Designing an antibody Fv against Gloeothece SepF

The target was the cell division protein SepF from Gloeothece, possibly a single domain of it: MRATQSELSVFYLSHLEEVTEVIDILRERQTVIVNLEQLNLAKTQRVIDWISGCTQAIDGQIIWLGERSFMFAPCTVKVIADESKRSYISPRVKVS

The starting Fv, numbered sequentially along each chain, was: VH: QVQLVQSGAEVKKPGASVKVSCKASGYTFTYYIMHWVRQAPGQGLEWMGETLENLNLTTYNEKFKGKATMTRDTSTSTAYMELSSLRSEDTAVYYCTIRSYLDGDVDYWGQGTLVTVSS VL: DIVMTQTPLSLSVTPGQPASISCRSSQSLDDSDDDSGLEWYLQKPGQSPKLLIYKVSNLASGVPDRFSGSGSGTDFTLKISRVEAEDVGVYYCFQTLNSVHTFGQGTKLEIK

Predicted starting complex, target first:
Amino acid sequence: MRATQSELSVFYLSHLEEVTEVIDILRERQTVIVNLEQLNLAKTQRVIDWISGCTQAIDGQIIWLGERSFMFAPCTVKVIADESKRSYISPRVKVS
Amino acid sequence: QVQLVQSGAEVKKPGASVKVSCKASGYTFTYYIMHWVRQAPGQGLEWMGETLENLNLTTYNEKFKGKATMTRDTSTSTAYMELSSLRSEDTAVYYCTIRSYLDGDVDYWGQGTLVTVSS
Amino acid sequence: DIVMTQTPLSLSVTPGQPASISCRSSQSLDDSDDDSGLEWYLQKPGQSPKLLIYKVSNLASGVPDRFSGSGSGTDFTLKISRVEAEDVGVYYCFQTLNSVHTFGQGTKLEIK
């Protein structure tokens, strides 16, 4: 059993101020999953840009899980995906 | 100059499907959200859903989930809204409209597409 | 869904007189991230709708300054200081707070 110090946080964002908690987790080099389905699309774009910028600043990984879910992982986490079975896990989310 | 030109009027029987097109021209921006809005004869406007063009993410009004499918063909700059299992209450004018999420002081609307469902 | 209720549903106005349309939401449209996403649209007879006001009080491009919007929370108002013949049509409020958006039922404005 590997329970110590390994955490994965999942956020269902409804307001942009909640993004600061996500950023704090990323700064501590932990993986986070964010669901954006509650946000209007303009805010969805702003959140993705915001978290993606921070993730890139720490050389992290941005994985679109499909629909409104995104994973942000530090570079120390090895992300393995079966692309033959998950067509929605394909190119990186386009960020500017 | 942004223009949205929709496909022509359609007459359908209950149970059929219809696909309305909305061809965009004169726009070069990735900063737009497209909406679909319907208006039954003599009635008000009803929001059906929206698509964030940059990421091709669509949010549907719950009422239309499973009923409407919004897609697009970026090579022809054309958006589509398909309605399935048509019923008489689906008789309406269907509009596409776009607006920038960066500076939203101008909107652009298609001319509307009348879909008539009659038995 | 957030329900948007407009009053009155119909309005007859003598040219040159003011008009006022109320829009109430079933929950607050206050938005900690942004100005409230309350909008007003006008649909003139035989035409597609067109934006009049966005974020409660900002006039859309090309809209005359005799139109104004105000409000907060659940109560919003569209005012026309002097109604003109070109103002006839149906006015809708529209909210964009969350992922799902809703129109009010509309207010028909006619010249008396």

All structures and binding effects described here were predicted by computation, and none was measured.

Round 1 made the edit light S99A, and predicted affinity increased. This CDR-L3 residue only grazed the target loop from E37 to N40, whether as serine or as alanine, so the contacts did not explain the gain from removing the hydroxyl. The variant became the reference, the running best on which further edits were made.

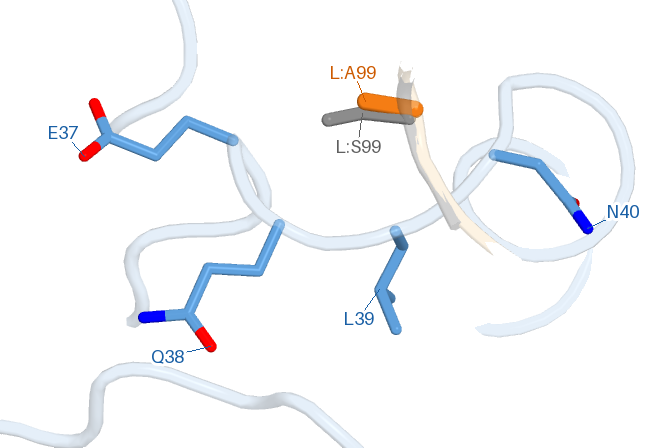
Light S99A is shown beside target E37, Q38, L39 and N40, with the old side chain in gray, the new one in orange and target residues in blue. Dashes in these pictures mark polar contacts in a single prediction; the text follows the consensus of the predictions, so the two can differ.

Round 2 tried heavy L57V + light D33T + light T96V, and predicted binding was reduced. In CDR-H2, the shorter heavy V57 kept target R68 but no longer reached target W64, and the neighboring heavy T58 lost its backbone hydrogen bond to that arginine. In CDR-L1, light T33 traded packing and a hydrogen bond at target L16 for similar contacts with target E17, while light V96 kept its backbone bond to target N40. The losses may have outweighed new packing by heavy N54 and L55, but no single edit could be blamed.

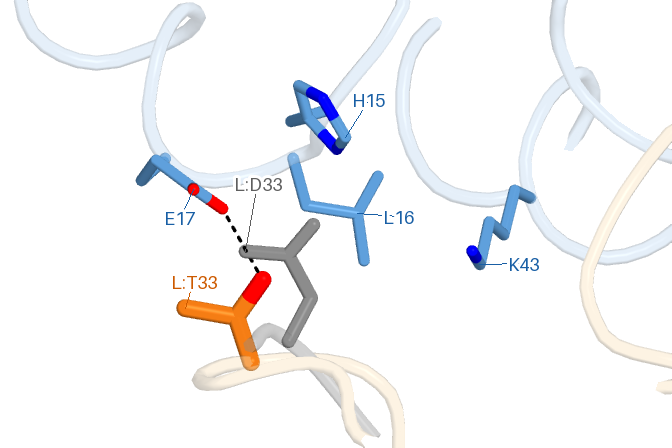
Light D33T is shown with target H15, L16, E17 and K43.

In round 3, heavy I33E was disfavored by the calculation. The CDR-H1 isoleucine had rested against target L41 and A42 at the start of a helix, whereas glutamate only brushed the alanine. A carboxylate was probably a poor partner for this nonpolar patch, and a new hydrogen bond from light S32 to target H15 did not compensate.

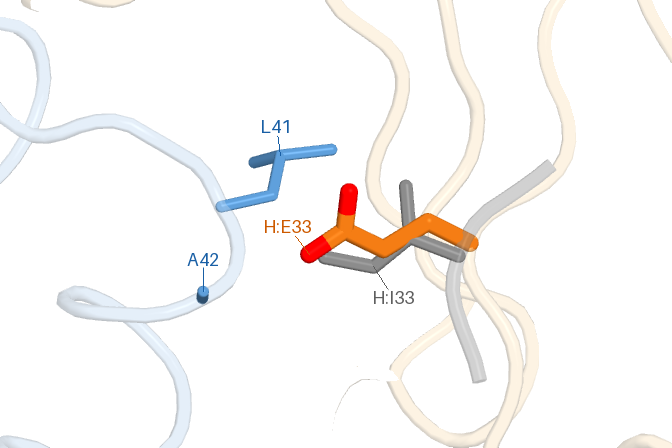
Heavy I33E is shown with target L41 and A42.

Round 4 combined heavy E50R + heavy L55V + light D33N, and predicted affinity decreased sharply. In the reference, heavy E50 lay against target L41, heavy L55 skimmed target Q45 and I48, and light D33 bonded to the backbone of target L16. The variant could not be placed reliably, leaving no new contacts to compare. A longer, oppositely charged side chain at heavy 50 was one plausible cause, though it was not tested alone.

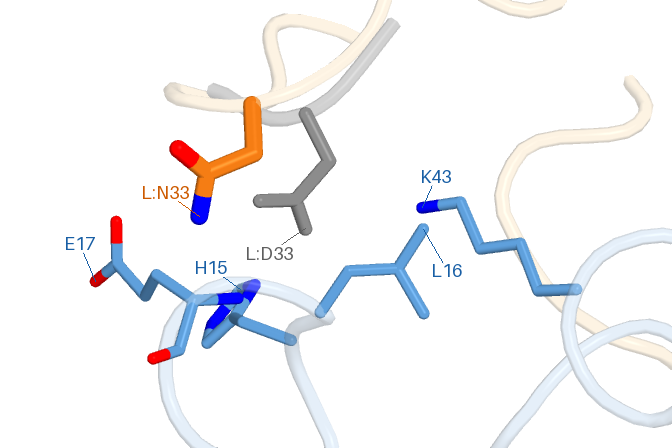
Light D33N is shown near target H15, L16, E17 and K43, with the variant laid onto the reference pose.

For heavy E50Q + heavy N54R + heavy Y101Q in round 5, the predicted effect was negative. Heavy Q50 still leaned on target L41, and heavy R54 exchanged a hydrogen bond to target Q45 for a salt bridge with target D49. In CDR-H3, however, glutamine lost the tyrosine's packing against target A42 and Q45, and heavy L57 also lost its packing with target R68. The salt bridge apparently could not offset the other changes.

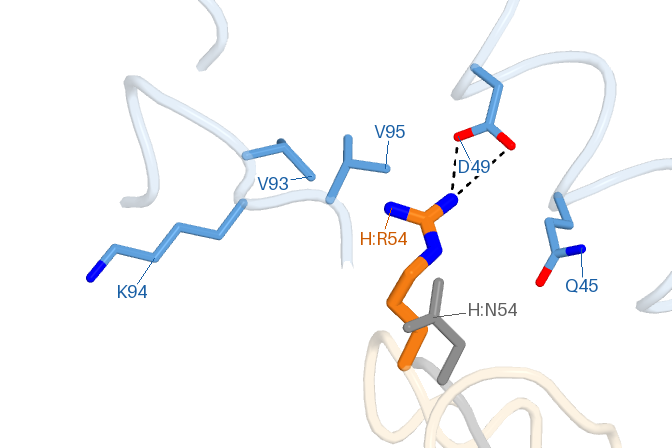
Heavy N54R is shown with target Q45, D49 and V93 to V95.

Round 6 introduced light D31K and left predicted binding essentially unchanged. The aspartate's salt bridge with target K43 gave way to a close pair of positive charges, and light D33 and D34 lost their polar links to target L16 and R46. In return, the lysine lay along target H15 and bonded to the backbone of target S14, while heavy E50 and light L97 gained hydrogen bonds. These changes seemed to cancel, and the reference was kept.

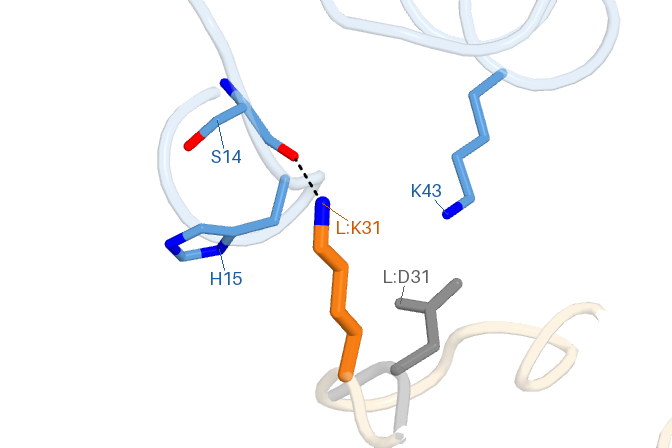
Light D31K is shown with target S14, H15 and K43.

Light D33L, in round 7, was predicted to boost binding. The aspartate had bonded to the backbone of target L16 but held its negative charge close to target E17. Leucine gave up that bond and packed against both residues. Hydrogen bonds also formed from heavy E50 to the backbone of target L41 and from the light L97 backbone to target K43. Nonpolar contact without charge repulsion was probably worth more than the lost bond, and the edit was carried forward.

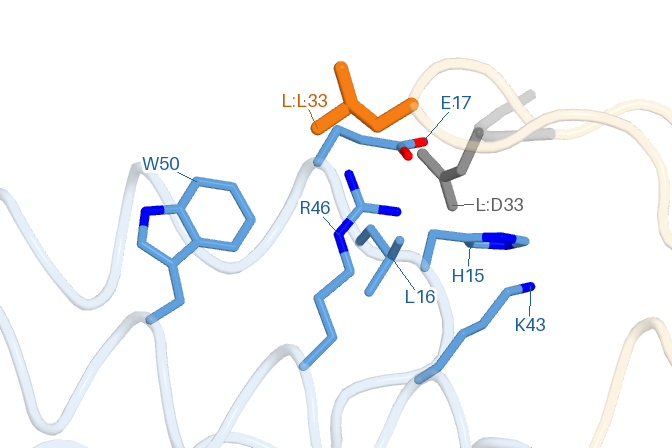
Light D33L is shown with target H15, L16, E17, K43, R46 and W50.

Round 8 tested heavy E50Q + heavy Y101L + light N98D, which the calculation strongly disfavored. Heavy Q50 retained its contacts with target L41, heavy L101 still covered target A42 and Q45, and heavy Y31 added packing against target Q45. Light 98, already marginal, remained only loosely near target N40. Such modest differences did not account for so large a loss.

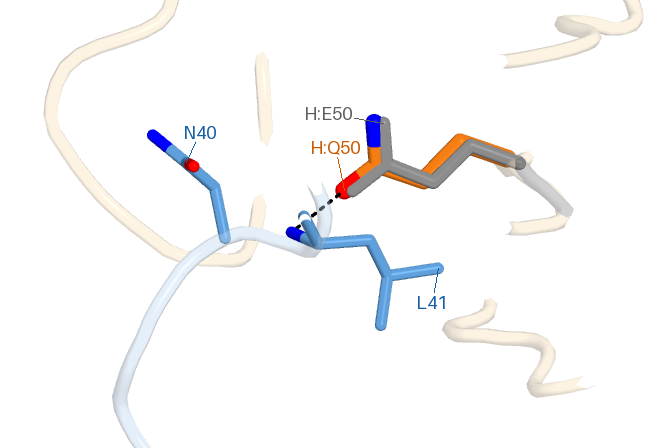
Heavy E50Q is shown with target N40 and L41.

With heavy L57F + light D31E + light L97Y in round 9, predicted binding was improved. Heavy F57 stayed against target R68 and exchanged target W64 for T44 and F70, a site that plausibly suited a broad aromatic ring. Light E31 preserved the salt bridge with target K43 and no longer sat close to the like charge of target E17. Light Y97 kept its backbone bond to target K43 but lost the one to target N40. All three edits entered the reference, their separate contributions unknown.

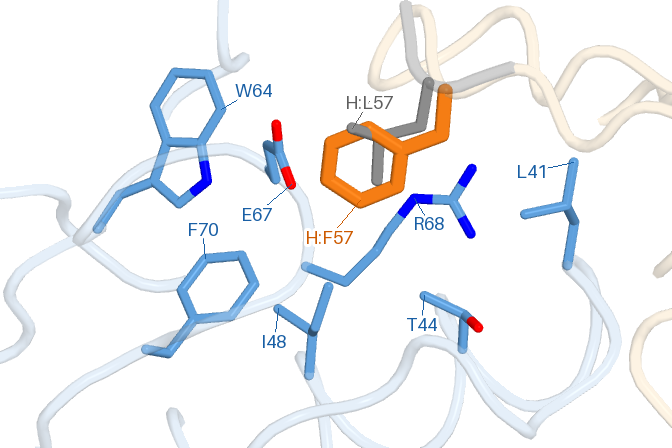
Heavy L57F is shown among target residues including T44, W64, R68 and F70.

Round 10 made light A99Y, and the predicted effect was strongly negative. By this stage the alanine sat against target Q38, with a hydrogen bond joining their backbones. No dependable binding geometry emerged for the tyrosine variant, which suggested that this close approach left too little room for a large ring.

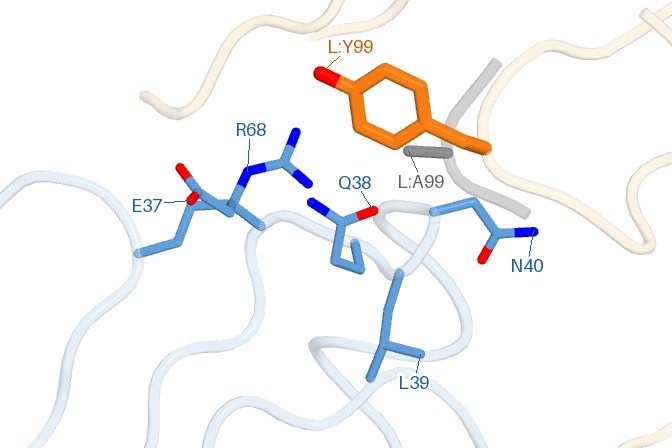
Light A99Y is shown with target E37 to N40 and R68.

In round 11, heavy L52K + light S32D + light D34H was predicted to diminish binding greatly. Heavy L52 had packed against target L41 and Q45, light S32 had hydrogen-bonded to target E17, and light D34 had formed a salt bridge with target R46. The new complex was too uncertain to interpret. Any of the edits could have hurt, by putting charge on a nonpolar surface, setting an acid beside an acid or removing the arginine's partner.

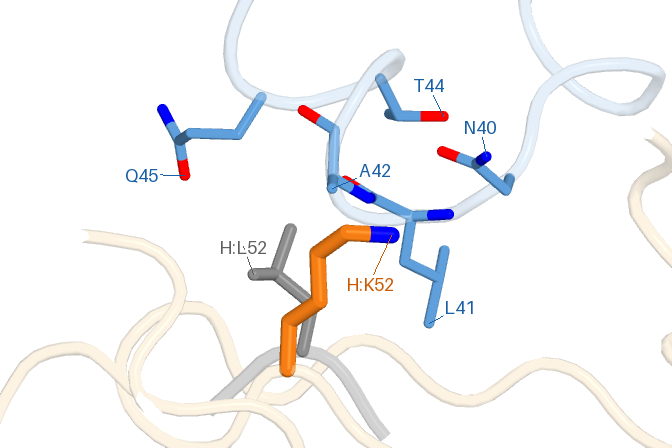
Heavy L52K is shown near target N40, L41, A42, T44 and Q45, with the variant laid onto the reference pose.

Predicted affinity held about level with heavy T58V in round 12. Both residues bonded to target R68 through their backbone, which probably explained why a methyl could stand in for the hydroxyl. The reference kept threonine.

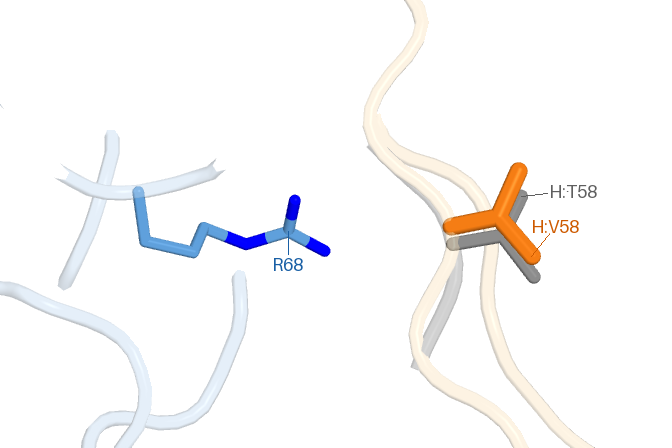
Heavy T58V is shown with target R68.

Round 13 tried light T96S, and the predicted effect was roughly neutral. The hydrogen bond to target N40 came from the main chain and survived, so the threonine's methyl appeared to contribute little. The edit was not carried forward.

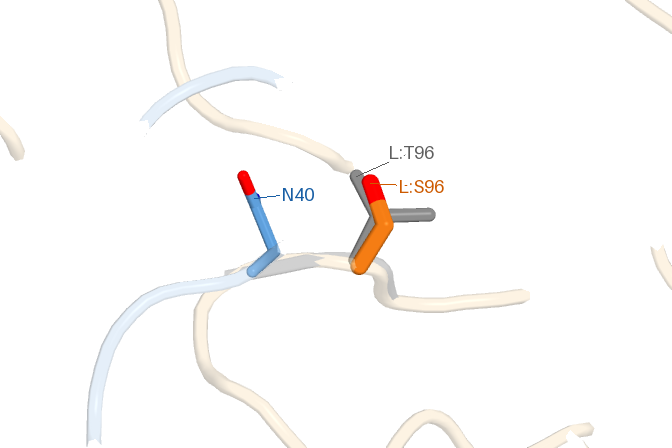
Light T96S is shown with target N40.

Round 14 brought heavy L52I + heavy T59Y + light H101N, and predicted binding was greatly reduced. The Fv settled in a different position. Heavy I52 left target L41 and Q45 for W50, heavy Y59 left target R68 for R46, D49 and W50, and the faint contact of light 101 moved from target N40 to R46. Heavy N54 lost its bond to target Q45, while heavy F57 and T58 lost their hold on target R68. The new contacts seemed a poor substitute, though which edit drove the shift was unresolved.

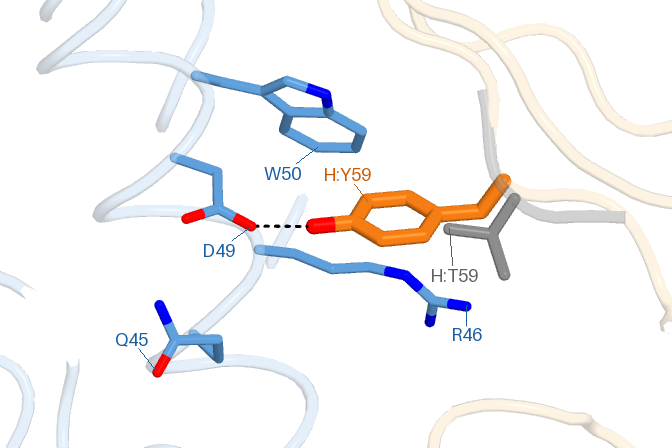
Heavy T59Y is shown with target Q45, R46, D49 and W50, with the old binder laid onto the new pose.

After light S32P in round 15, predicted binding was about the same. Proline replaced the serine's hydrogen bond to target E17 with packing against that residue, suggesting that the bond was dispensable. Serine stayed in the reference.

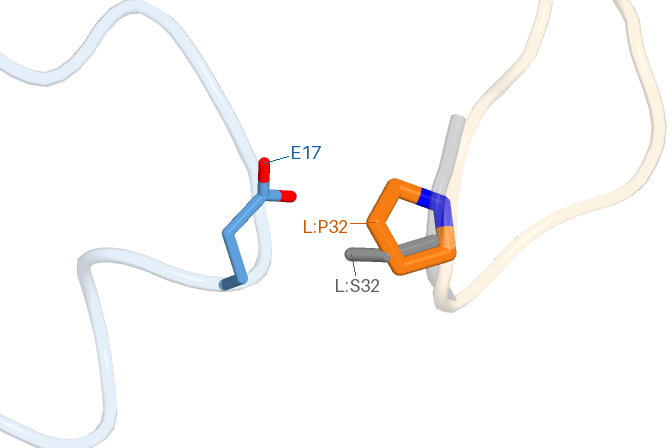
Light S32P is shown with target E17.

Heavy T51Y, in round 16, was neither clearly favored nor disfavored by the calculation. Either side chain made only glancing contact with target L41. Elsewhere, heavy F57 gained packing with target L41 and light Y97 bonded to target H15, while heavy L52 lost its packing with target Q45. These adjustments may have balanced, and the reference stood.

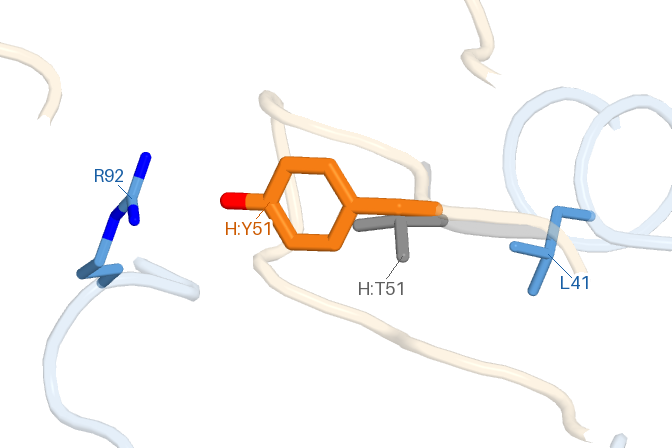
Heavy T51Y is shown with target L41 and R92.

The best design was the reference from round 9, carrying heavy L57F + light D31E + light D33L + light L97Y + light S99A. Its predicted binding was greatly improved over the start, and its interface was modelled with confidence.

Its sequence was: VH: QVQLVQSGAEVKKPGASVKVSCKASGYTFTYYIMHWVRQAPGQGLEWMGETLENLNFTTYNEKFKGKATMTRDTSTSTAYMELSSLRSEDTAVYYCTIRSYLDGDVDYWGQGTLVTVSS VL: DIVMTQTPLSLSVTPGQPASISCRSSQSLDESLDDSGLEWYLQKPGQSPKLLIYKVSNLASGVPDRFSGSGSGTDFTLKISRVEAEDVGVYYCFQTYNAVHTFGQGTKLEIK

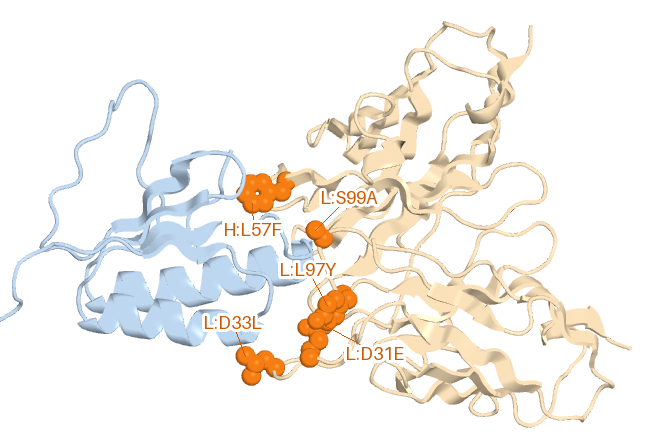
The whole final complex is shown with the target in pale blue, the binder in pale orange and side chains that differ from the start as orange spheres.

Overall, the predictions favored nonpolar and aromatic cover for target L41, A42 and Q45, supplied by heavy I33, L52 and Y101, with hydrogen bonds from heavy E50 and N54. Of these, only heavy 33 was edited alone. Beside them, the best design placed an aromatic heavy F57 against target T44, R68 and F70, and held the arginine through heavy T59 and the backbone of heavy 58.

On the light chain, the calculation favored leucine at 33, which ended up against target L16, E17 and W50, and a small alanine at 99 beside target Q38. Acids at light 31 and 34 paired with target K43 and R46, although lysine was tolerated at light 31. Light 96 and 97 reached target N40 and K43 through their backbones, and the single edits at heavy 51, heavy 58, light 32 and light 96 made little predicted difference. The predictions argued against an acid at heavy 33 and a bulky ring at light 99. On the weaker evidence of combined edits, they also discouraged replacing heavy E50, L52, T59 or Y101 or light D34, and loosening the contacts with target R68.